# Reshaping a minibinder against a bacterial HEPN domain protein

The starting design is a 69-residue minibinder with three helices, and its target is a bacterial HEPN domain-containing protein.

Target sequence: MIPLVELDKIARARLEDAETLFAAGRFDGATYVCGYAVEVALKARICRTLNWPEFPSTGVEFQAYRSFQTHELDVLLRLSGQEPRVKENHFTLWNAVANWKAESRYNVIGTAQPGNSGAMIQATEALLAVL

Starting binder sequence: QPRRPRQTQEEFGAILSYFFESGDPFETVLDEVFELGLYEAFSDYFDEDEFRDWLRTEFERHQRYRRRQ

Nothing here is measured at the bench: all structures and outcomes are computer predictions.

The binder's first helix supplies most of the interface. Its Glu11 rests against target Thr49 and Gly81 and hydrogen bonds to Gln82. Binder Ala14 lies on target Gly81 and Pro84, Ile15 on Leu79 and Gly81, Tyr18 on Val75, Arg78 and Leu79, and Phe19 on Ser67 and Leu79. Target Arg78 also forms hydrogen bonds with binder Ser17 and a salt bridge with binder Glu21.

On the second helix, binder Glu32 hydrogen bonds to target Ser67, and Leu36 leans on target Tyr65 and Phe68. In the loop that follows, binder Leu38 and Ala41 cover target Leu50. Each design below makes substitutions in the binder and is compared with its parent, the best design up to that point.

## The first helix and its neighbours

E11N+S17R+E40N+H62Y ranks worse than the starting design. The model cannot place this variant reliably, so only the old contacts can be read. Binder residues 40 and 62 have no stable contact in the parent, whereas Glu11 reaches target Gln82 and Ser17 holds Arg78. The shorter, uncharged Asn11 may fall short of its partner, but the four effects cannot be separated.

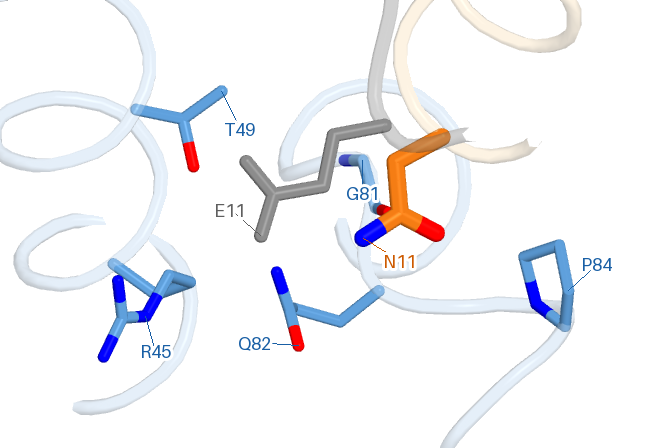
E11N beside target Arg45, Thr49, Gly81 and Gln82, with the old side chain in gray, the new one in orange and target residues in blue. Each close-up shows one of several predicted models, with close polar atoms joined by dashes; only those that persist from model to model count as bonds in the text.

I15Q+F19I+E21L+L36Y scores below the parent, again with an uncertain binding position. It puts a polar amide where binder Ile15 meets target Leu79, removes the neighbouring aromatic ring, gives up the salt bridge to Arg78 and adds bulk beside Tyr65 and Phe68. Any of these could contribute.

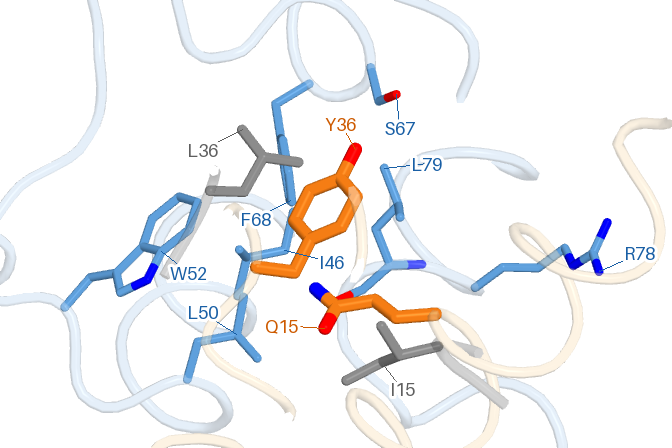
I15Q and L36Y, overlaid on the parent's pose, near target Leu50, Ser67, Phe68 and Leu79.

A14N alone is predicted to be deleterious. The methyl group of binder Ala14 sits against target Gly81 and Pro84, and with asparagine there the complex is no longer well defined. A larger, polar side chain may be hard to accommodate with the rest of the interface as it stands.

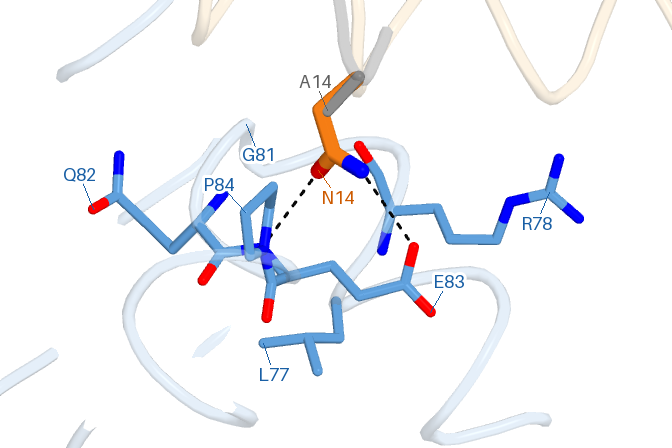
A14N next to target Arg78, Gly81, Gln82 and Pro84.

E11I+S17E+Y18Q+F19Y also ranks worse, and no dependable arrangement emerges. Isoleucine cannot make the side-chain hydrogen bond from binder position 11 to target Gln82. Glutamine lacks the broad ring that Tyr18 lays across target Val75, Arg78 and Leu79, while Tyr19 brings a hydroxyl into a largely nonpolar contact.

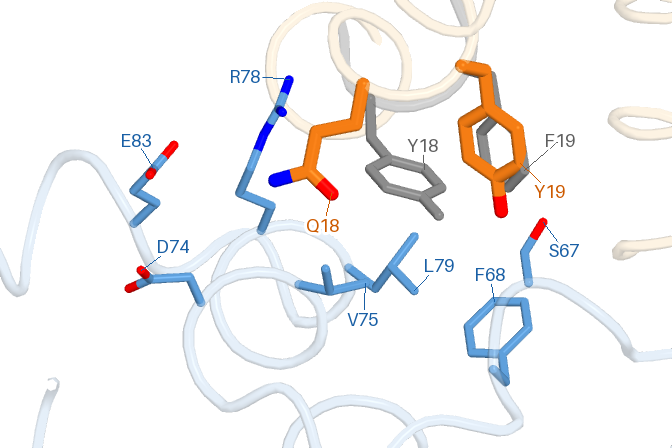
Y18Q and F19Y, superposed on the parent's pose, with target Ser67, Val75, Arg78 and Leu79.

E11R+Y18K+E32Q+E35M scores below the parent. Its placement is unresolved, but charge is a plausible factor: binder Arg11 would lie near target Arg45, and Lys18 would replace a ring resting on Arg78. Binder Gln32 could in principle still hydrogen bond to target Ser67, and Glu35 has no lasting contact to lose.

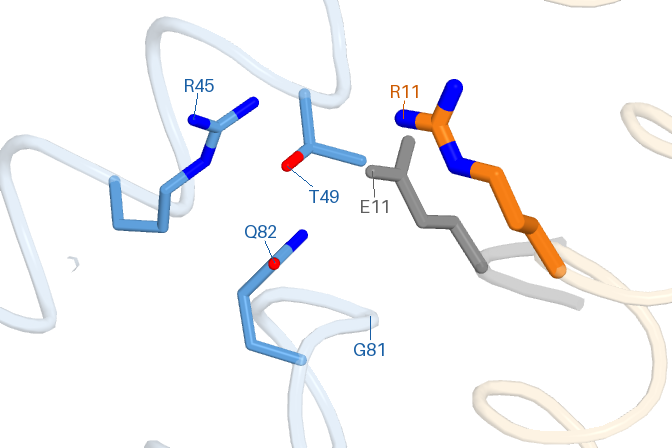
E11R, set onto the parent's pose, among target Arg45, Thr49, Gly81 and Gln82.

The single substitution F19H is predicted to be deleterious. Binder Phe19 lies against target Ser67 and Leu79, and the histidine variant docks without confidence. Histidine keeps a flat ring but is smaller and more polar, which suggests that this spot needs the nonpolar surface of phenylalanine and that aromatic shape alone is insufficient.

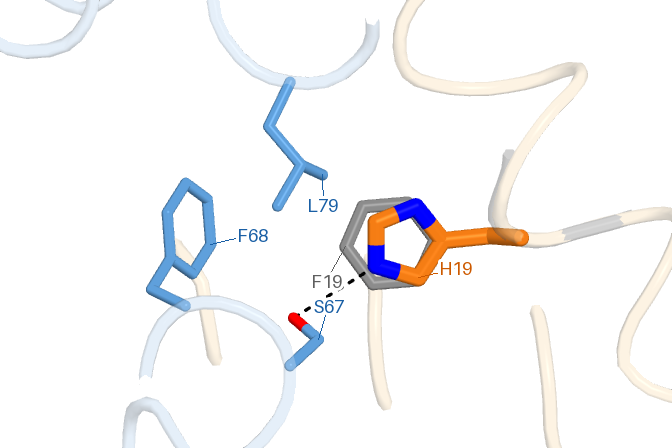
F19H beside target Ser67, Phe68 and Leu79.

E10K+Y18E+L38Y ranks worse than the parent and yields no trustworthy complex. Binder Glu10 only grazes target Gly81, so the other positions have more to lose. Glu18 might pair with target Arg78, but it would cover Val75 and Leu79 poorly, and Tyr38 replaces a leucine that fits against target Leu50.

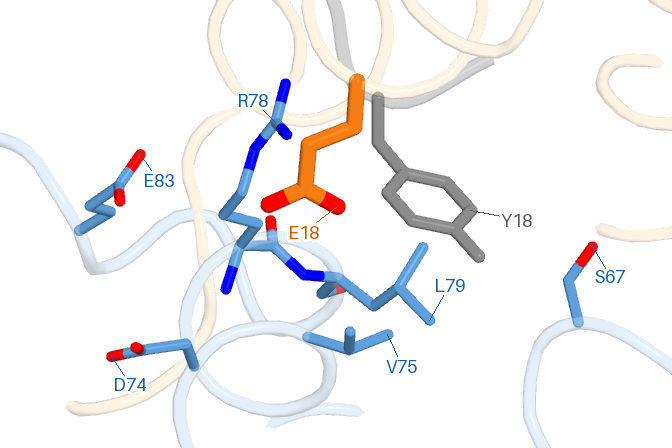
Y18E, overlaid on the parent's pose, near target Asp74, Val75, Arg78 and Leu79.

I15F+Y18N+L36F scores below the parent too, with its position on the target left uncertain. Binder residues 15 and 36 stay hydrophobic but grow, which may crowd target Leu79 and Phe68. Meanwhile Asn18 is too short to span the surface that tyrosine covers.

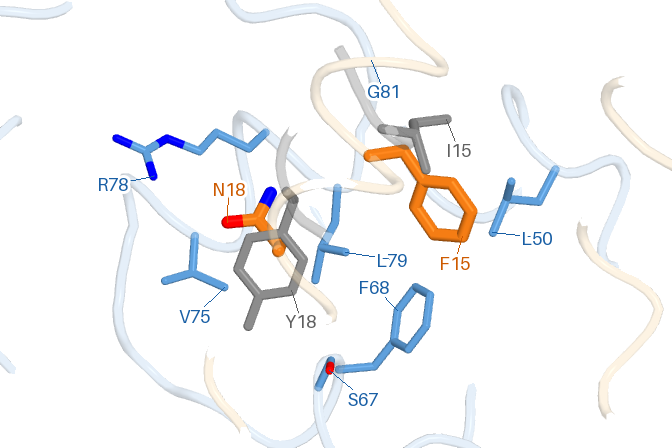
I15F and Y18N with target Leu50, Val75, Arg78, Leu79 and Gly81.

## Around target Arg78, Gly81 and Ser67

S17E is predicted to be neutral, and the parent is kept. One might expect a salt bridge to target Arg78, but binder Glu17 merely brushes it, and the hydrogen bonds of Ser17 disappear. Elsewhere, binder Phe12 comes to rest on target Thr49. Either the changes offset each other or the serine's bonds count for little.

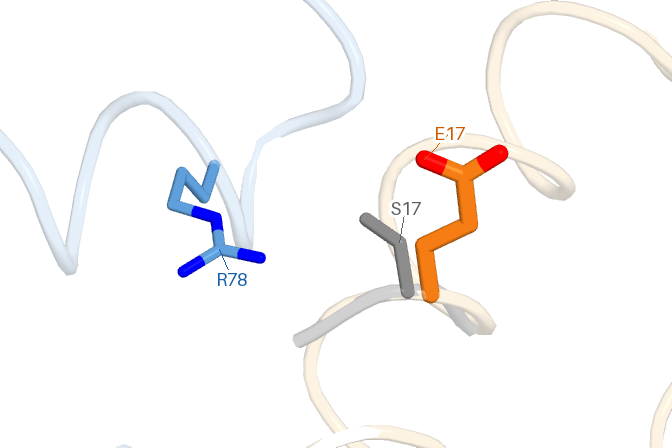
S17E next to target Arg78.

A14N+I15V+L36E ranks better and becomes the new parent. Binder Asn14 keeps alanine's contacts with target Gly81 and Pro84 and adds a hydrogen bond to the Gly81 backbone. The smaller Val15 stays on target Leu79 but now meets Leu50 instead of Gly81. Glu36 lies against target Tyr65 and Ser67 and hydrogen bonds to the backbone of Arg66 and Ser67, which leucine's side chain cannot do.

Other contacts shift as well. Binder Phe12 settles on target Leu50, Glu11 leaves Gly81 and now forms a salt bridge with Arg45, and Ser17 retains only its backbone bond to Arg78. Since A14N is deleterious alone, its effect appears to depend on context. A slight reseating of the helix may make room for it, but no one substitution can be credited with the gain.

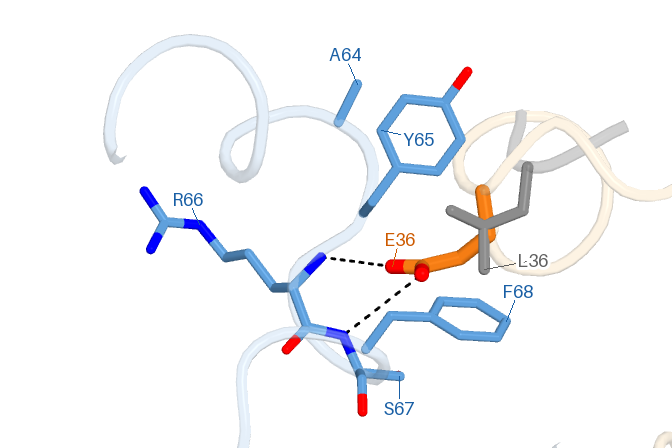
L36E alongside target Tyr65, Arg66, Ser67 and Phe68.

E11L+V15K+Y18Q+A41M scores far below this new parent, and the model finds no convincing fit. Leucine at binder position 11 can bond to neither target Arg45 nor Gln82. Lys15 would put a charge between target Leu50 and Leu79, Gln18 removes the ring, and Met41 needs more space against Leu50 than alanine does.

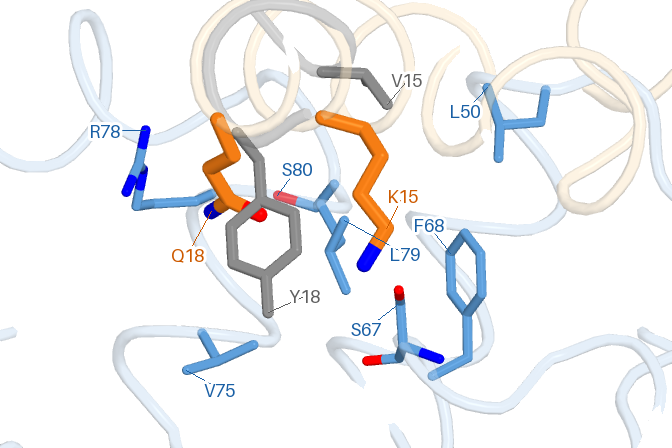
V15K and Y18Q, superposed on the parent's pose, near target Leu50, Val75, Arg78 and Leu79.

E11V+Y18M+E36R is predicted to be strongly deleterious, leaving the binding mode unclear. Both binder glutamates are lost: one pairs with target Arg45, and the other bonds to the backbone at Arg66 and Ser67. Arginine, a hydrogen-bond donor, is a poor stand-in for an acceptor. Met18 remains hydrophobic but lacks tyrosine's flat face.

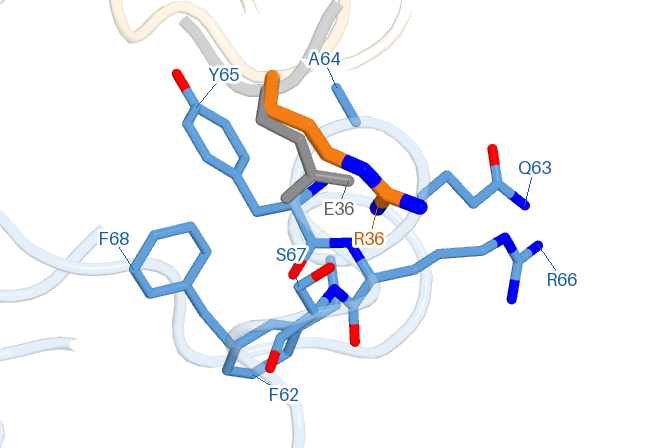
E36R, set onto the parent's pose, with target Tyr65, Arg66, Ser67 and Phe68.

## The binder's loops and target Leu50

S43P ranks far better and is carried forward. Neither serine nor proline at this binder position makes a stable contact with the target, so the contacts do not explain the gain. Proline restricts the backbone, and it may steady the loop that presents binder Leu38 and Ala41 to target Leu50.

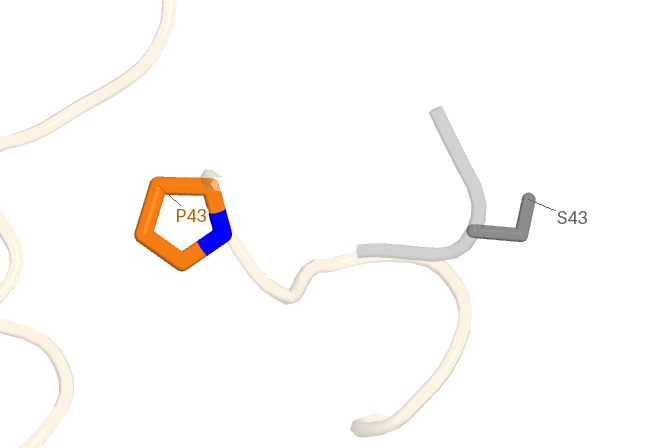
S43P, with the earlier binder laid onto the new pose and no target residue near enough to draw.

E40N scores below the proline-containing parent. Binder Glu40 has no persistent contact, and Asn40 only skims target Leu50 and Asn51. Binder Phe19 gains contact with target Phe68, while Ser17 loses its backbone bond to Arg78. These small shifts offer no clear cause, though the lost negative charge or a change in the loop's shape could matter.

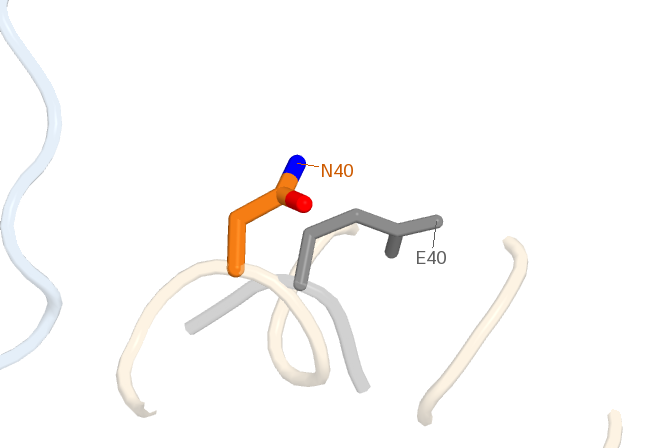
E40N, with no target residue close enough to be shown.

E11R+V15I+L38R ranks far worse, and its docking is unreliable. Binder Arg11 would turn the salt bridge with target Arg45 into a meeting of like charges, and Arg38 puts a charged side chain on target Leu50. Ile15 simply restores the starting residue, and its share of the loss is unknown.

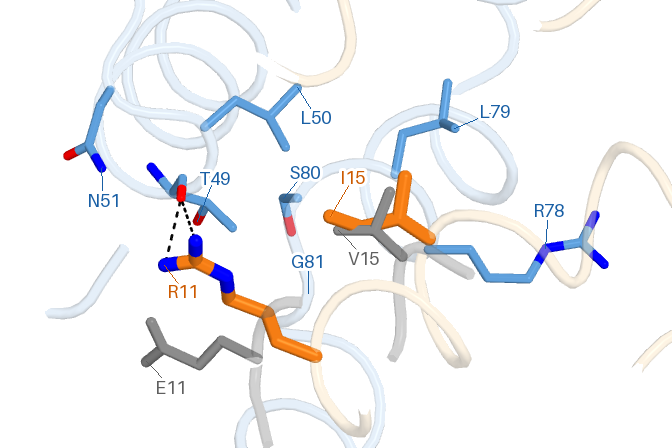
V15I and E11R near target Thr49, Leu50, Leu79 and Gly81.

R3Q+R4M+V15E+L38Y scores far below the parent, with no settled placement. In the parent, binder Arg3 just grazes target Asn51 and Arg4 holds no contact. The likelier causes are Glu15, which would bury a carboxylate against target Leu50 and Leu79, and the bulkier Tyr38 on Leu50.

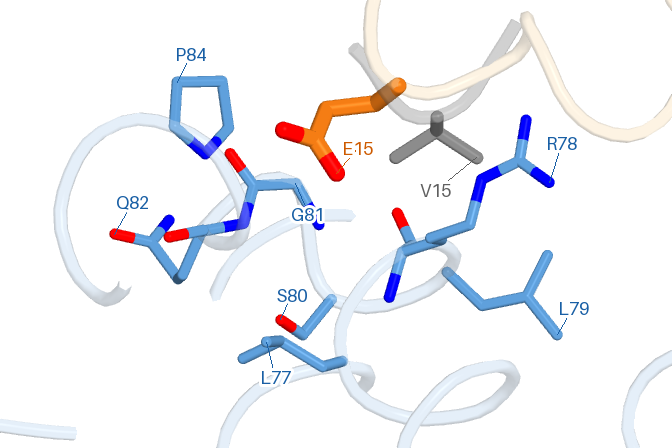
V15E, overlaid on the parent's pose, beside target Arg78, Leu79, Ser80 and Gly81.

## The rim of the interface

S17R+V29I+E32R+D44N is predicted to be beneficial and replaces the parent. Binder Arg17 only brushes target Arg78, without the serine's backbone bond. Glu32 no longer holds target Ser67 in this parent, and Arg32 makes just a glancing contact there. Binder residues 29 and 44 have no stable target contact before or after. The contacts thus leave the gain unexplained; better helix stability or the shift in net charge might contribute.

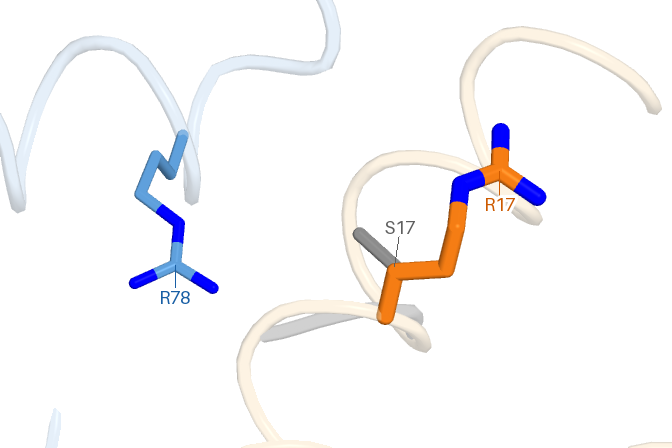
S17R next to target Arg78.

## What the target asks of a binder

The best design overall carries A14N+I15V+S17R+V29I+E32R+L36E+S43P+D44N. It ranks far better than the starting design, and its interface is modelled with confidence.

Final binder sequence: QPRRPRQTQEEFGNVLRYFFESGDPFETILDRVFEEGLYEAFPNYFDEDEFRDWLRTEFERHQRYRRRQ

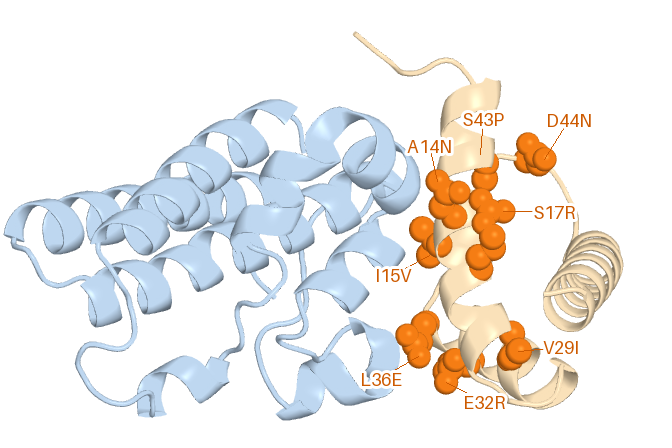
The final complex, with the target in pale blue, the binder in pale orange and side chains that differ from the start as orange spheres.

The predictions favor a nonpolar centre over target Leu50 and Leu79, built from binder Phe12, a compact Val15, the rings of Tyr18 and Phe19, and Leu38 and Ala41. Histidine at position 19 is disfavored on its own. Every design that replaces Tyr18 or Leu38, or puts a polar or charged residue at 15, ranks worse, although always alongside other substitutions.

Around that centre, the models favor well-placed polar partners: binder Glu11 for target Arg45 and Gln82, Glu21 for Arg78, and Glu36 for Ser67 and its backbone. Asn14 reaches the target's Gly81 backbone, but is favored only in the company of Val15 and Glu36. Positive charge at binder positions 11 and 36 appears best avoided. One possible strain remains, as binder Arg3 bonds to the backbone of target Arg48 while lying near the like-charged Arg45.

Binder position 17 seems tolerant of either charge. Away from direct contact, the predictions favor keeping Glu40 and, most clearly, placing proline at position 43 in the binder's loop.